# A helical minibinder against ribosomal protein uL23

The binder covered a surface of bacterial large ribosomal subunit protein uL23 formed by a beta sheet, a neighboring helix and several loops. Hydrophobic side chains lay across this surface, with lysines scattered around them. The binder, an 85-residue miniprotein, met it mainly through its first and fourth helices. All structures and binding effects described here came from computation rather than measurement.

Target sequence: MQLEISNIIVSPMLTEKSNLLGEKHNKYVFKVSPKANKLQIKQAIEKRFDVRITKVCTSVYKGKLKNTSVKSGGHVIRTSGHRDLWKKAIITLHKDDKLNLVDGEF

Starting binder: GYSDEEYEEANIQVMIAVQDKYDEFEDENDEVSADILADAVEEVMGEDEEFQELADDVVAELEKKPKYNQDEANDIIQDVFDAAD

Predicted complex (target, then binder):
Amino acid sequence: MQLEISNIIVSPMLTEKSNLLGEKHNKYVFKVSPKANKLQIKQAIEKRFDVRITKVCTSVYKGKLKNTSVKSGGHVIRTSGHRDLWKKAIITLHKDDKLNLVDGEF
Amino acid sequence: GYSDEEYEEANIQVMIAVQDKYDEFEDENDEVSADILADAVEEVMGEDEEFQELADDVVAELEKKPKYNQDEANDIIQDVFDAAD
């Protein structure tokens, strides 16, 4: 399956604290397609935002267990096989490059 | 439990802080010592009482080996967060 850039990058993961760390260390986190590999992620972000990426690190995470636990007899039953599998990409930019995601300007 | 937003924010912060240690302290095998990684986890999470148990769990897992590469550290952190959910 060929992934397009719009399908690779789901959204930037922005919080006030993560933006501060990202600016300090030139690291940014994106929610990406779980089917995308590091090279696809690198190319997609570089093309979309016109930046240079020096490092890509990924972590696959399962979607949260939905609140489908039924308290029967005081036990919480955790289910696996969530269909909300996602991937985080931690990217490191070239030191002269910055992402300004606050204004949405790219 | 944690709200979805608080959980995700903590995970992002820890991963950024941990990966920053690889920029600074990575050895010839692309590994960083568990002590340095644990310090990074505690720097980010140790100030927030609601995450203190989660931070202790991550640190306990990191202490099982002396060094980790980037992918191993990410996997450990994510596995602990997933188990706490």

Each candidate was made from the best design so far, called the incumbent, and compared with it. Mutations always refer to the binder.

## Polar contacts along helices 1 and 4

The first candidate, D23W, was expected to hurt binding severely. Binder D23, in helix 1, had formed salt bridges with target K27 and K55, and with tryptophan there the binder could not be placed reliably. Trading a small acid for a large neutral ring probably suited these lysines poorly, although the effects of charge and size could not be separated. The starting design remained the incumbent.

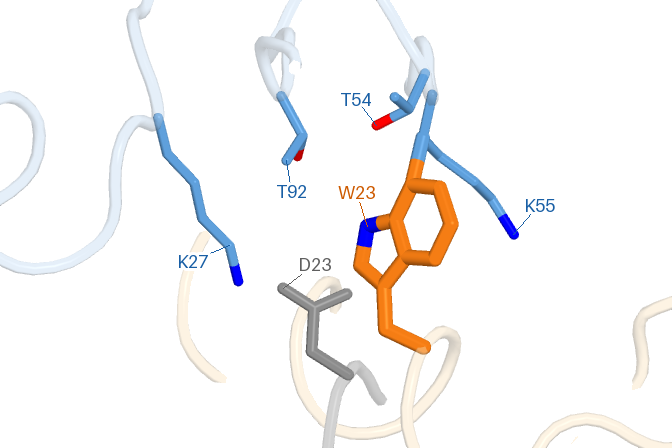
D23W is shown beside target K27, T54, K55 and T92, with the old side chain in gray, the new one in orange and target residues in blue. Only one of the repeated predictions is pictured each time, with dashes for its possible hydrogen bonds; only those that persist from model to model count as bonds in the text.

Q78Y, in helix 4, was computed to be about neutral. The glutamine had rested against target Y61, and the tyrosine kept that contact while also reaching S59. Elsewhere, binder E28 gained a salt bridge to target K38, and target K55 exchanged its bridge to binder D23 for hydrogen bonds to the binder's backbone. The mutation was not kept.

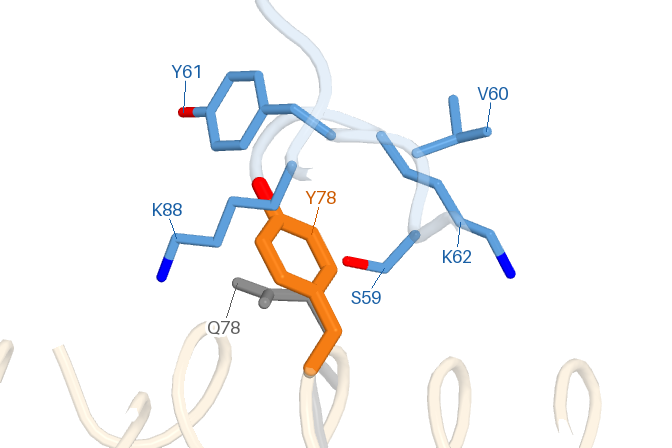
Q78Y is shown with target S59, V60, Y61, K62 and K88.

Together, Q13Y, Q19D and N74H were computed to be unfavorable. Binder Y13 added target L21 to the existing contact with K17, while binder D19 stayed against target K27 and shifted from C57 to I90. At position 74, a hydrogen bond to the backbone of target T58 gave way to packing against C57, S59 and I90. A charge next to hydrophobic I90 may have been costly, but no mutation was tested alone, and all three were dropped.

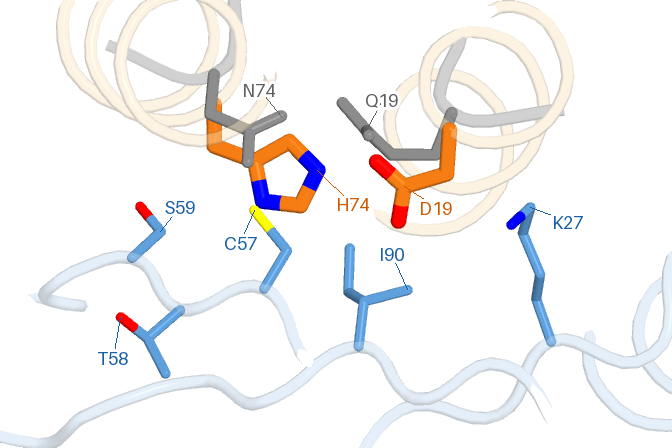
N74H and Q19D appear among target K27, C57, T58, S59 and I90.

A candidate carrying Q13E, I16T, D20Q and N74T was expected to hurt badly, and was discarded. In the incumbent, binder I16 lay against target L21, K27 and V29, binder Q13 touched target K17, and binder D20 and N74 made hydrogen bonds to target H25 and T58, respectively. No dependable model of the new complex emerged. A smaller, more polar side chain at position 16 was one plausible cause.

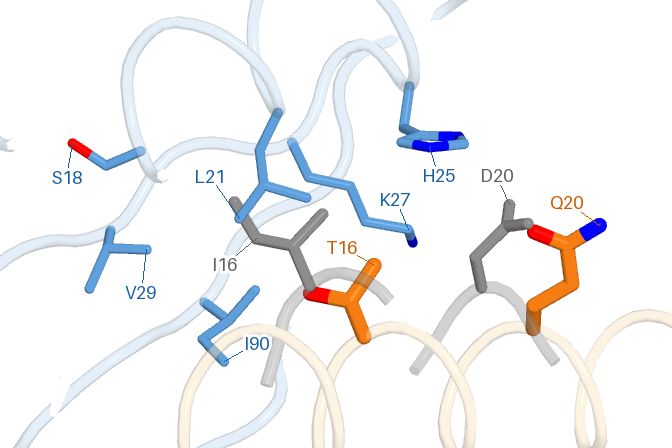
I16T and D20Q are drawn with target L21, H25, K27, V29 and I90.

## The loop edge and the face of the sheet

D4A, D82F and A83F made little computed difference as a set. Alanine removed the salt bridge from binder D4 to target K64, and binder D85 lost its bridge to the same lysine. Binder F82 reached target G81, where the aspartate had only grazed K62, and position 83 still had no lasting partner. The set was not kept, but it suggested that the K64 bridges were dispensable.

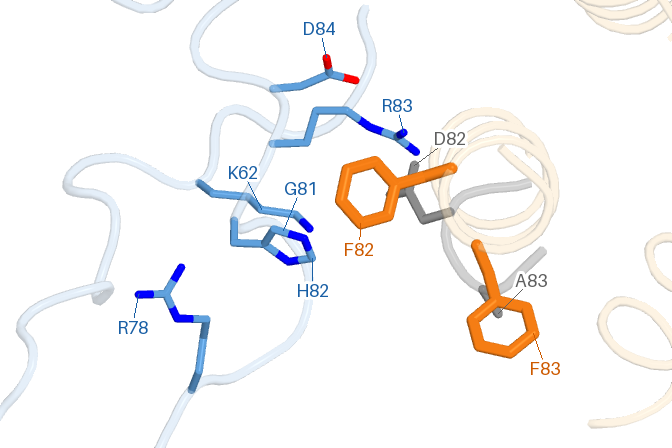
D82F and A83F are shown with target K62, G81, H82 and R83.

On its own, I16Y was computed to be highly unfavorable. The isoleucine had fitted among target L21, K27 and V29, whereas the tyrosine variant had no trustworthy bound arrangement. The likely reading was that this largely nonpolar spot could not comfortably take a long ring tipped with a hydroxyl. Isoleucine stayed.

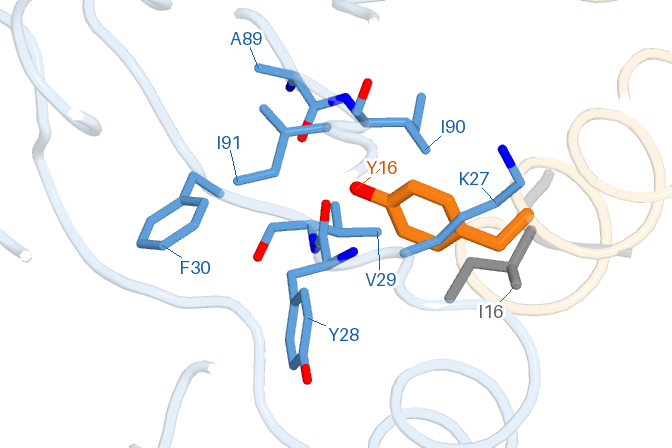
I16Y is laid onto the earlier design's pose, near target K27, Y28, V29 and I90.

Q78W was expected to hurt. Where glutamine had touched target Y61, tryptophan spread over S59, V60, Y61, W86 and K88, and binder D85 lost its salt bridge to target K64. The contacts did not explain the result, since that bridge had been lost before without evident cost. The starting design was still the incumbent.

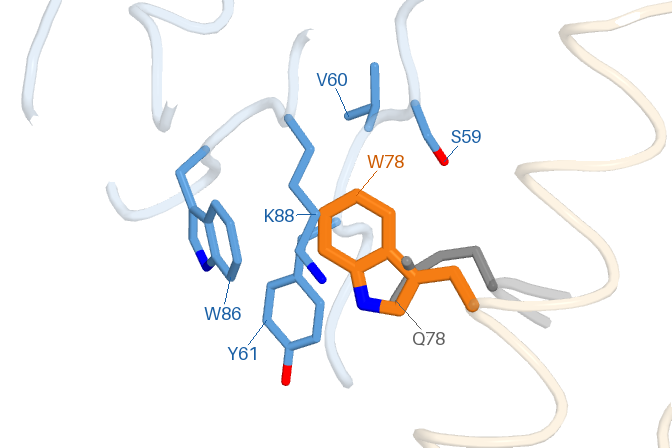
Q78W appears with target S59, V60, Y61, W86 and K88.

Combining Y2E, Q19F and D20H was computed to be strongly unfavorable. Binder Y2, in a loop, had made no persistent contact, but binder Q19 had lain against target K27 and C57, and binder D20 had hydrogen-bonded to target H25. The candidate's position on the target was too uncertain to read new contacts. Adjacent rings at 19 and 20 may have crowded the interface, and none of the mutations was retained.

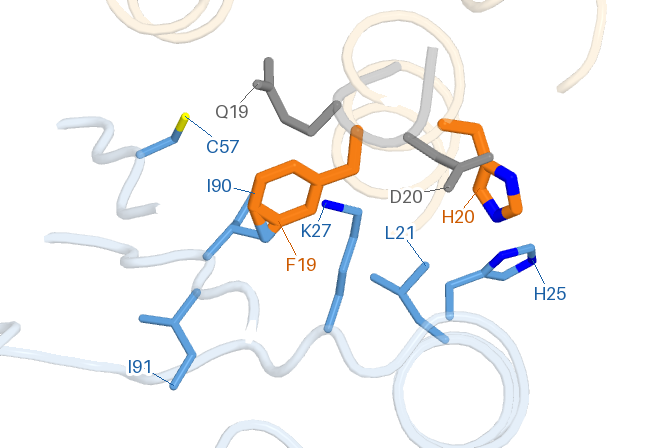
Q19F and D20H are drawn beside target L21, H25, K27, C57 and I90.

## The target helix and the neighboring strands

D4E, Q13M, Q19S and N74L were together expected to help. Binder M13 lay along target K17, S18 and L21, where glutamine had reached only K17. Binder S19 gave up target C57 but gained a hydrogen bond to K27. Position 74 lost its bond to the backbone of target T58 and used its own backbone to bond to S59, while binder E4 only brushed target K64 in this model. Binder E9 also gained hydrogen bonds to target T15 and the K17 backbone. A flexible, nonpolar methionine plausibly suited the side of the target helix, though the credit could not be divided. This candidate became the incumbent.

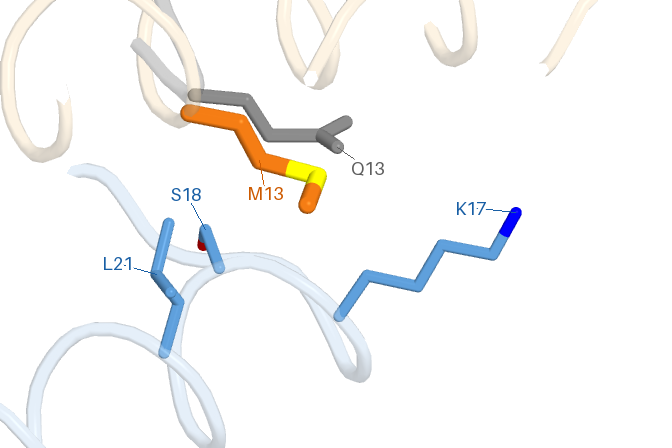
Q13M is shown against target K17, S18 and L21.

The set I16F, V18L, S19I and L54V was expected to hurt greatly. Binder F16 still met target L21, K27 and V29, but left G22 and H25 for I90. Binder I19 replaced the serine's hydrogen bond to target K27 with packing alone, against K27, C57 and I90. Positions 18 and 54 had no regular target contact before or after, so any effect of theirs probably ran through the binder's fold. Extra bulk at 16 and 19 may have disturbed the seating of helix 1, and the set was rejected.

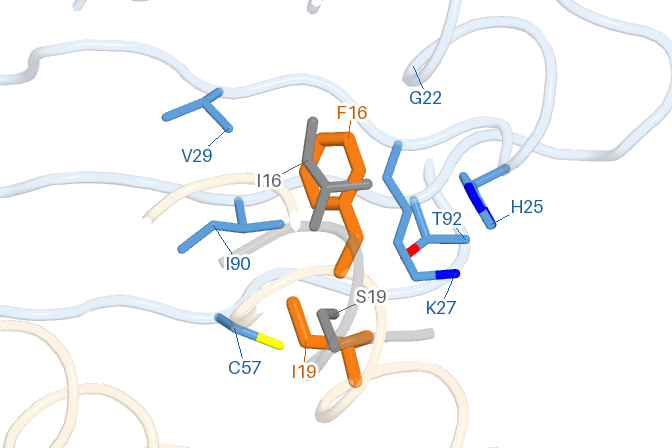
I16F and S19I appear with target G22, H25, K27, V29, C57 and I90.

The single mutation D75Q, in helix 4, was computed to be favorable. The aspartate had hydrogen-bonded to target S59, whereas the glutamine lay against S59 and V60 and bonded to the V60 backbone. Glutamine is longer and can donate as well as accept hydrogen bonds, which probably let it engage the strand's main chain. Although binder M15 lost touch with target I90 and binder L74 lost its bond to target S59, D75Q was carried forward.

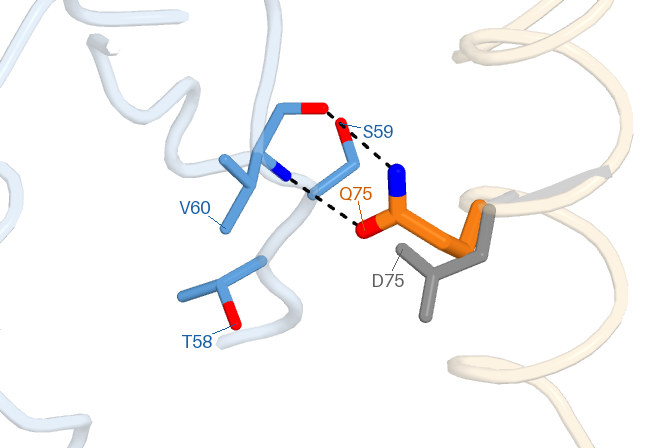
D75Q is drawn next to target T58, S59 and V60.

D20E was expected to leave binding essentially unchanged. The longer acid still rested on target H25 but no longer hydrogen-bonded to it, while binder Q70 picked up a hydrogen bond to target K55. The incumbent kept its aspartate.

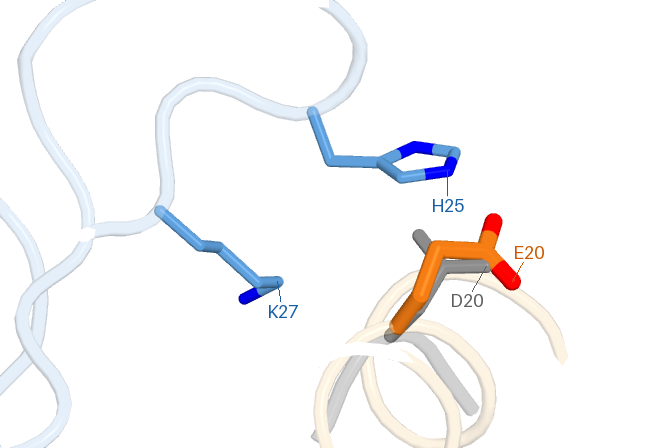
D20E is shown with target H25 and K27.

## The polar rim and the hydrophobic center

A candidate with E9H, D20N, Y22Q and D71Q was computed to be very unfavorable. Binder E9 had engaged target T15 and K17, binder D20 had bonded to target H25, and the backbone of binder Y22 to target K55. Binder D71 had held both a salt bridge to target K38 and a hydrogen bond to the T58 backbone. The modelling gave no credible placement for the variant, which was dropped. Removing three acids opposite a lysine-rich surface was a likely reason.

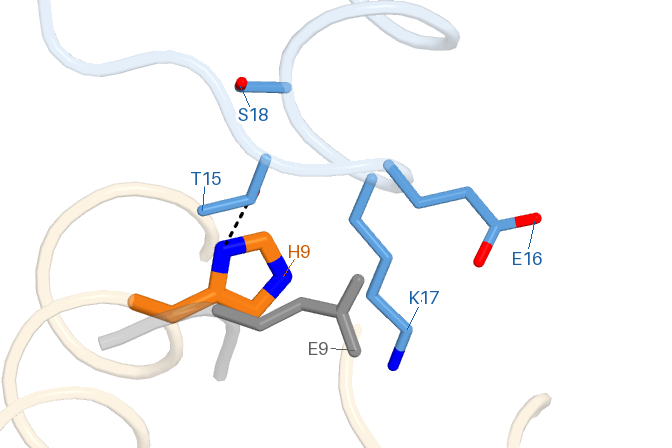
E9H appears beside target T15, E16, K17 and S18.

I16T, D71Q, Q78V and D85Y were jointly expected to hurt by a wide margin. Binder T16 no longer reached target V29, and binder Q71 kept the bond to the target T58 backbone but lost the K38 salt bridge. Binder V78 touched target S59 and Y61 without the hydrogen bond that the incumbent's glutamine made to K88. Binder Y85 gave up a salt bridge to target R83 and merely skimmed G63. Lost packing and lost charge pairs could both have contributed, and the incumbent stood.

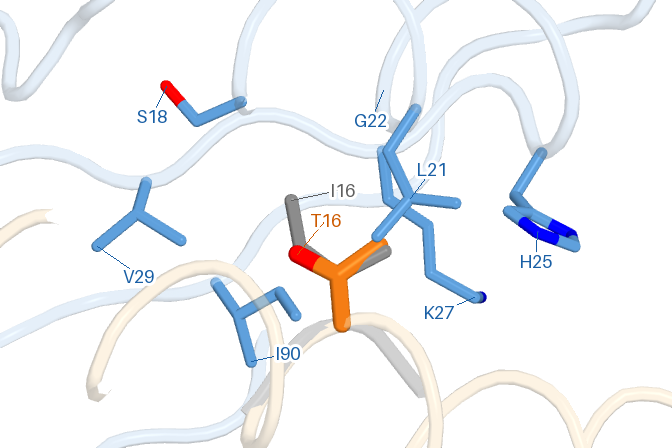
I16T is drawn among target S18, L21, H25, K27, V29 and I90.

S19D, L74N and Q75D were computed to be unfavorable as a group. Binder D19 formed salt bridges to target K27 and K55 in place of the serine's hydrogen bond, and again lay against I90. The other two mutations restored starting residues: N74 lost the leucine's contact with target I90, and D75 lost the glutamine's hold on target S59 and V60. The new bridges apparently did not repay those losses, in keeping with the earlier result for D75Q alone. The group was set aside.

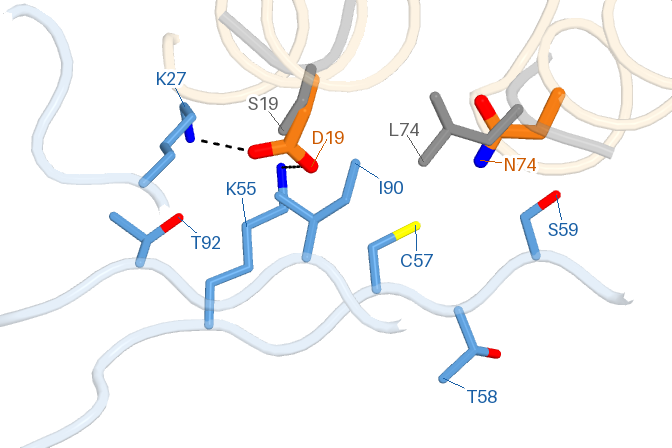
S19D and L74N are shown with target K27, K55, C57, T58, S59 and I90.

The combination of E9D, D20E and Q70E was expected to help. The shorter D9 kept its contacts with target T15 and K17 and added a hydrogen bond to the backbone of S18. Aspartate often suits the start of a helix, where backbone amides lack partners. Binder E70 stayed against target C57 and added packing and a salt bridge with K55, while binder E20 this time preserved the hydrogen bond to target H25. Because D20E alone had been neutral, the gain probably involved position 9, position 70 or both. All three entered the incumbent.

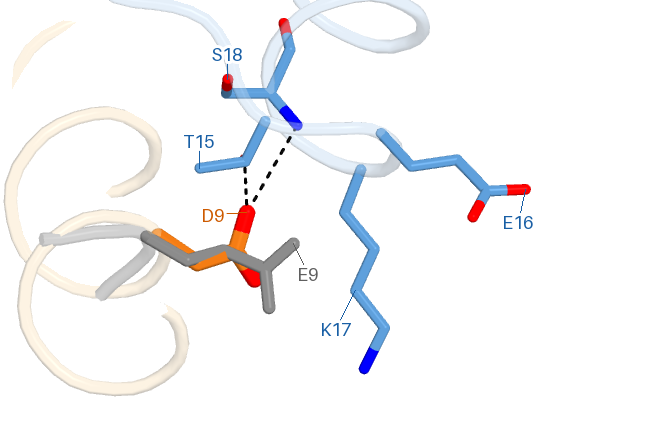
E9D is shown next to target T15, E16, K17 and S18.

D9H, A17M and E70D were computed to be unfavorable together. Binder H9 retained target T15 and K17 but lost the bond to the S18 backbone. Binder M17 settled against target L21, which alanine had scarcely reached, and binder D70 kept the salt bridge to target K55 without packing against it. Binder L74 moved from target I90 to C57. A poorer fit at 9 or 70 may have been responsible, and the mutations were not adopted.

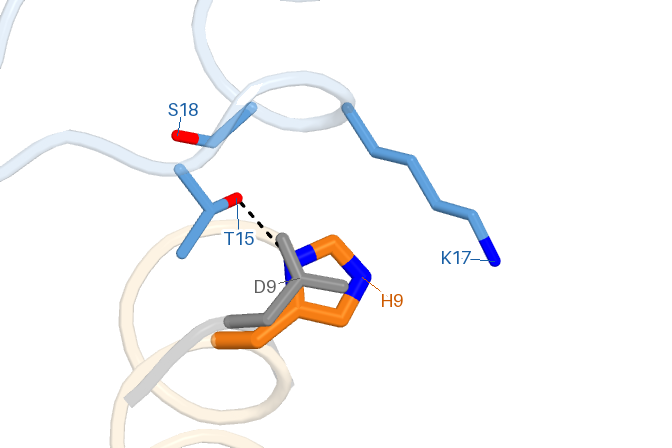
D9H is drawn with target T15, K17 and S18.

## The interface as a whole

The best design carried D4E, E9D, Q13M, Q19S, D20E, Q70E, N74L and D75Q. It was computed to be far more favorable than the start, and its interface was predicted with confidence.

Final binder: GYSEEEYEDANIMVMIAVSEKYDEFEDENDEVSADILADAVEEVMGEDEEFQELADDVVAELEKKPKYNEDEALQIIQDVFDAAD

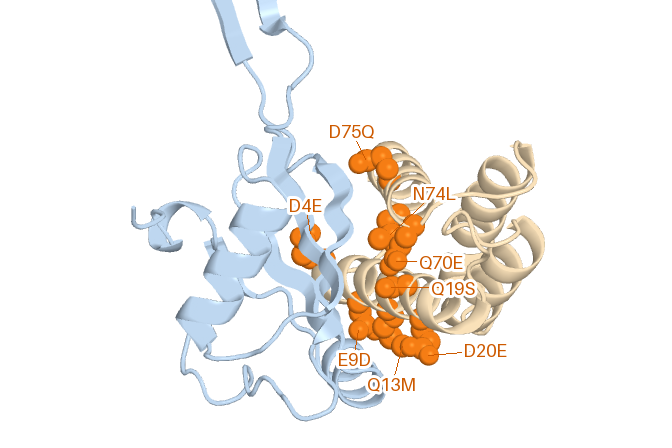
The whole final complex is shown with the target in pale blue, the binder in pale orange and the side chains that differ from the start as orange spheres.

The predictions favored a nonpolar center of moderate-sized side chains, with binder I12, M13, M15, I16 and L74 covering the patch around target L21, V29 and I90. Position 16 appeared to need isoleucine, since every candidate with threonine, phenylalanine or tyrosine there fared far worse, although only tyrosine was tested alone.

Around that center, they favored acids facing the target's lysines: binder D23 at target K27 and K55, binder E70 at target K55, and binder D71 at target K38. They also favored hydrogen-bonding side chains of suitable length. Glutamine at 75, reaching the target V60 backbone, was the only gain traced to a single mutation. Aspartate at 9 and serine at 19 were supported only in combination, and either acid served at 20.

The changes to avoid, on these predictions, were removing several acids from the rim at once, placing tryptophan at 23 or 78, and adding bulk at 16 and 19, even where a larger side chain touched more of the target.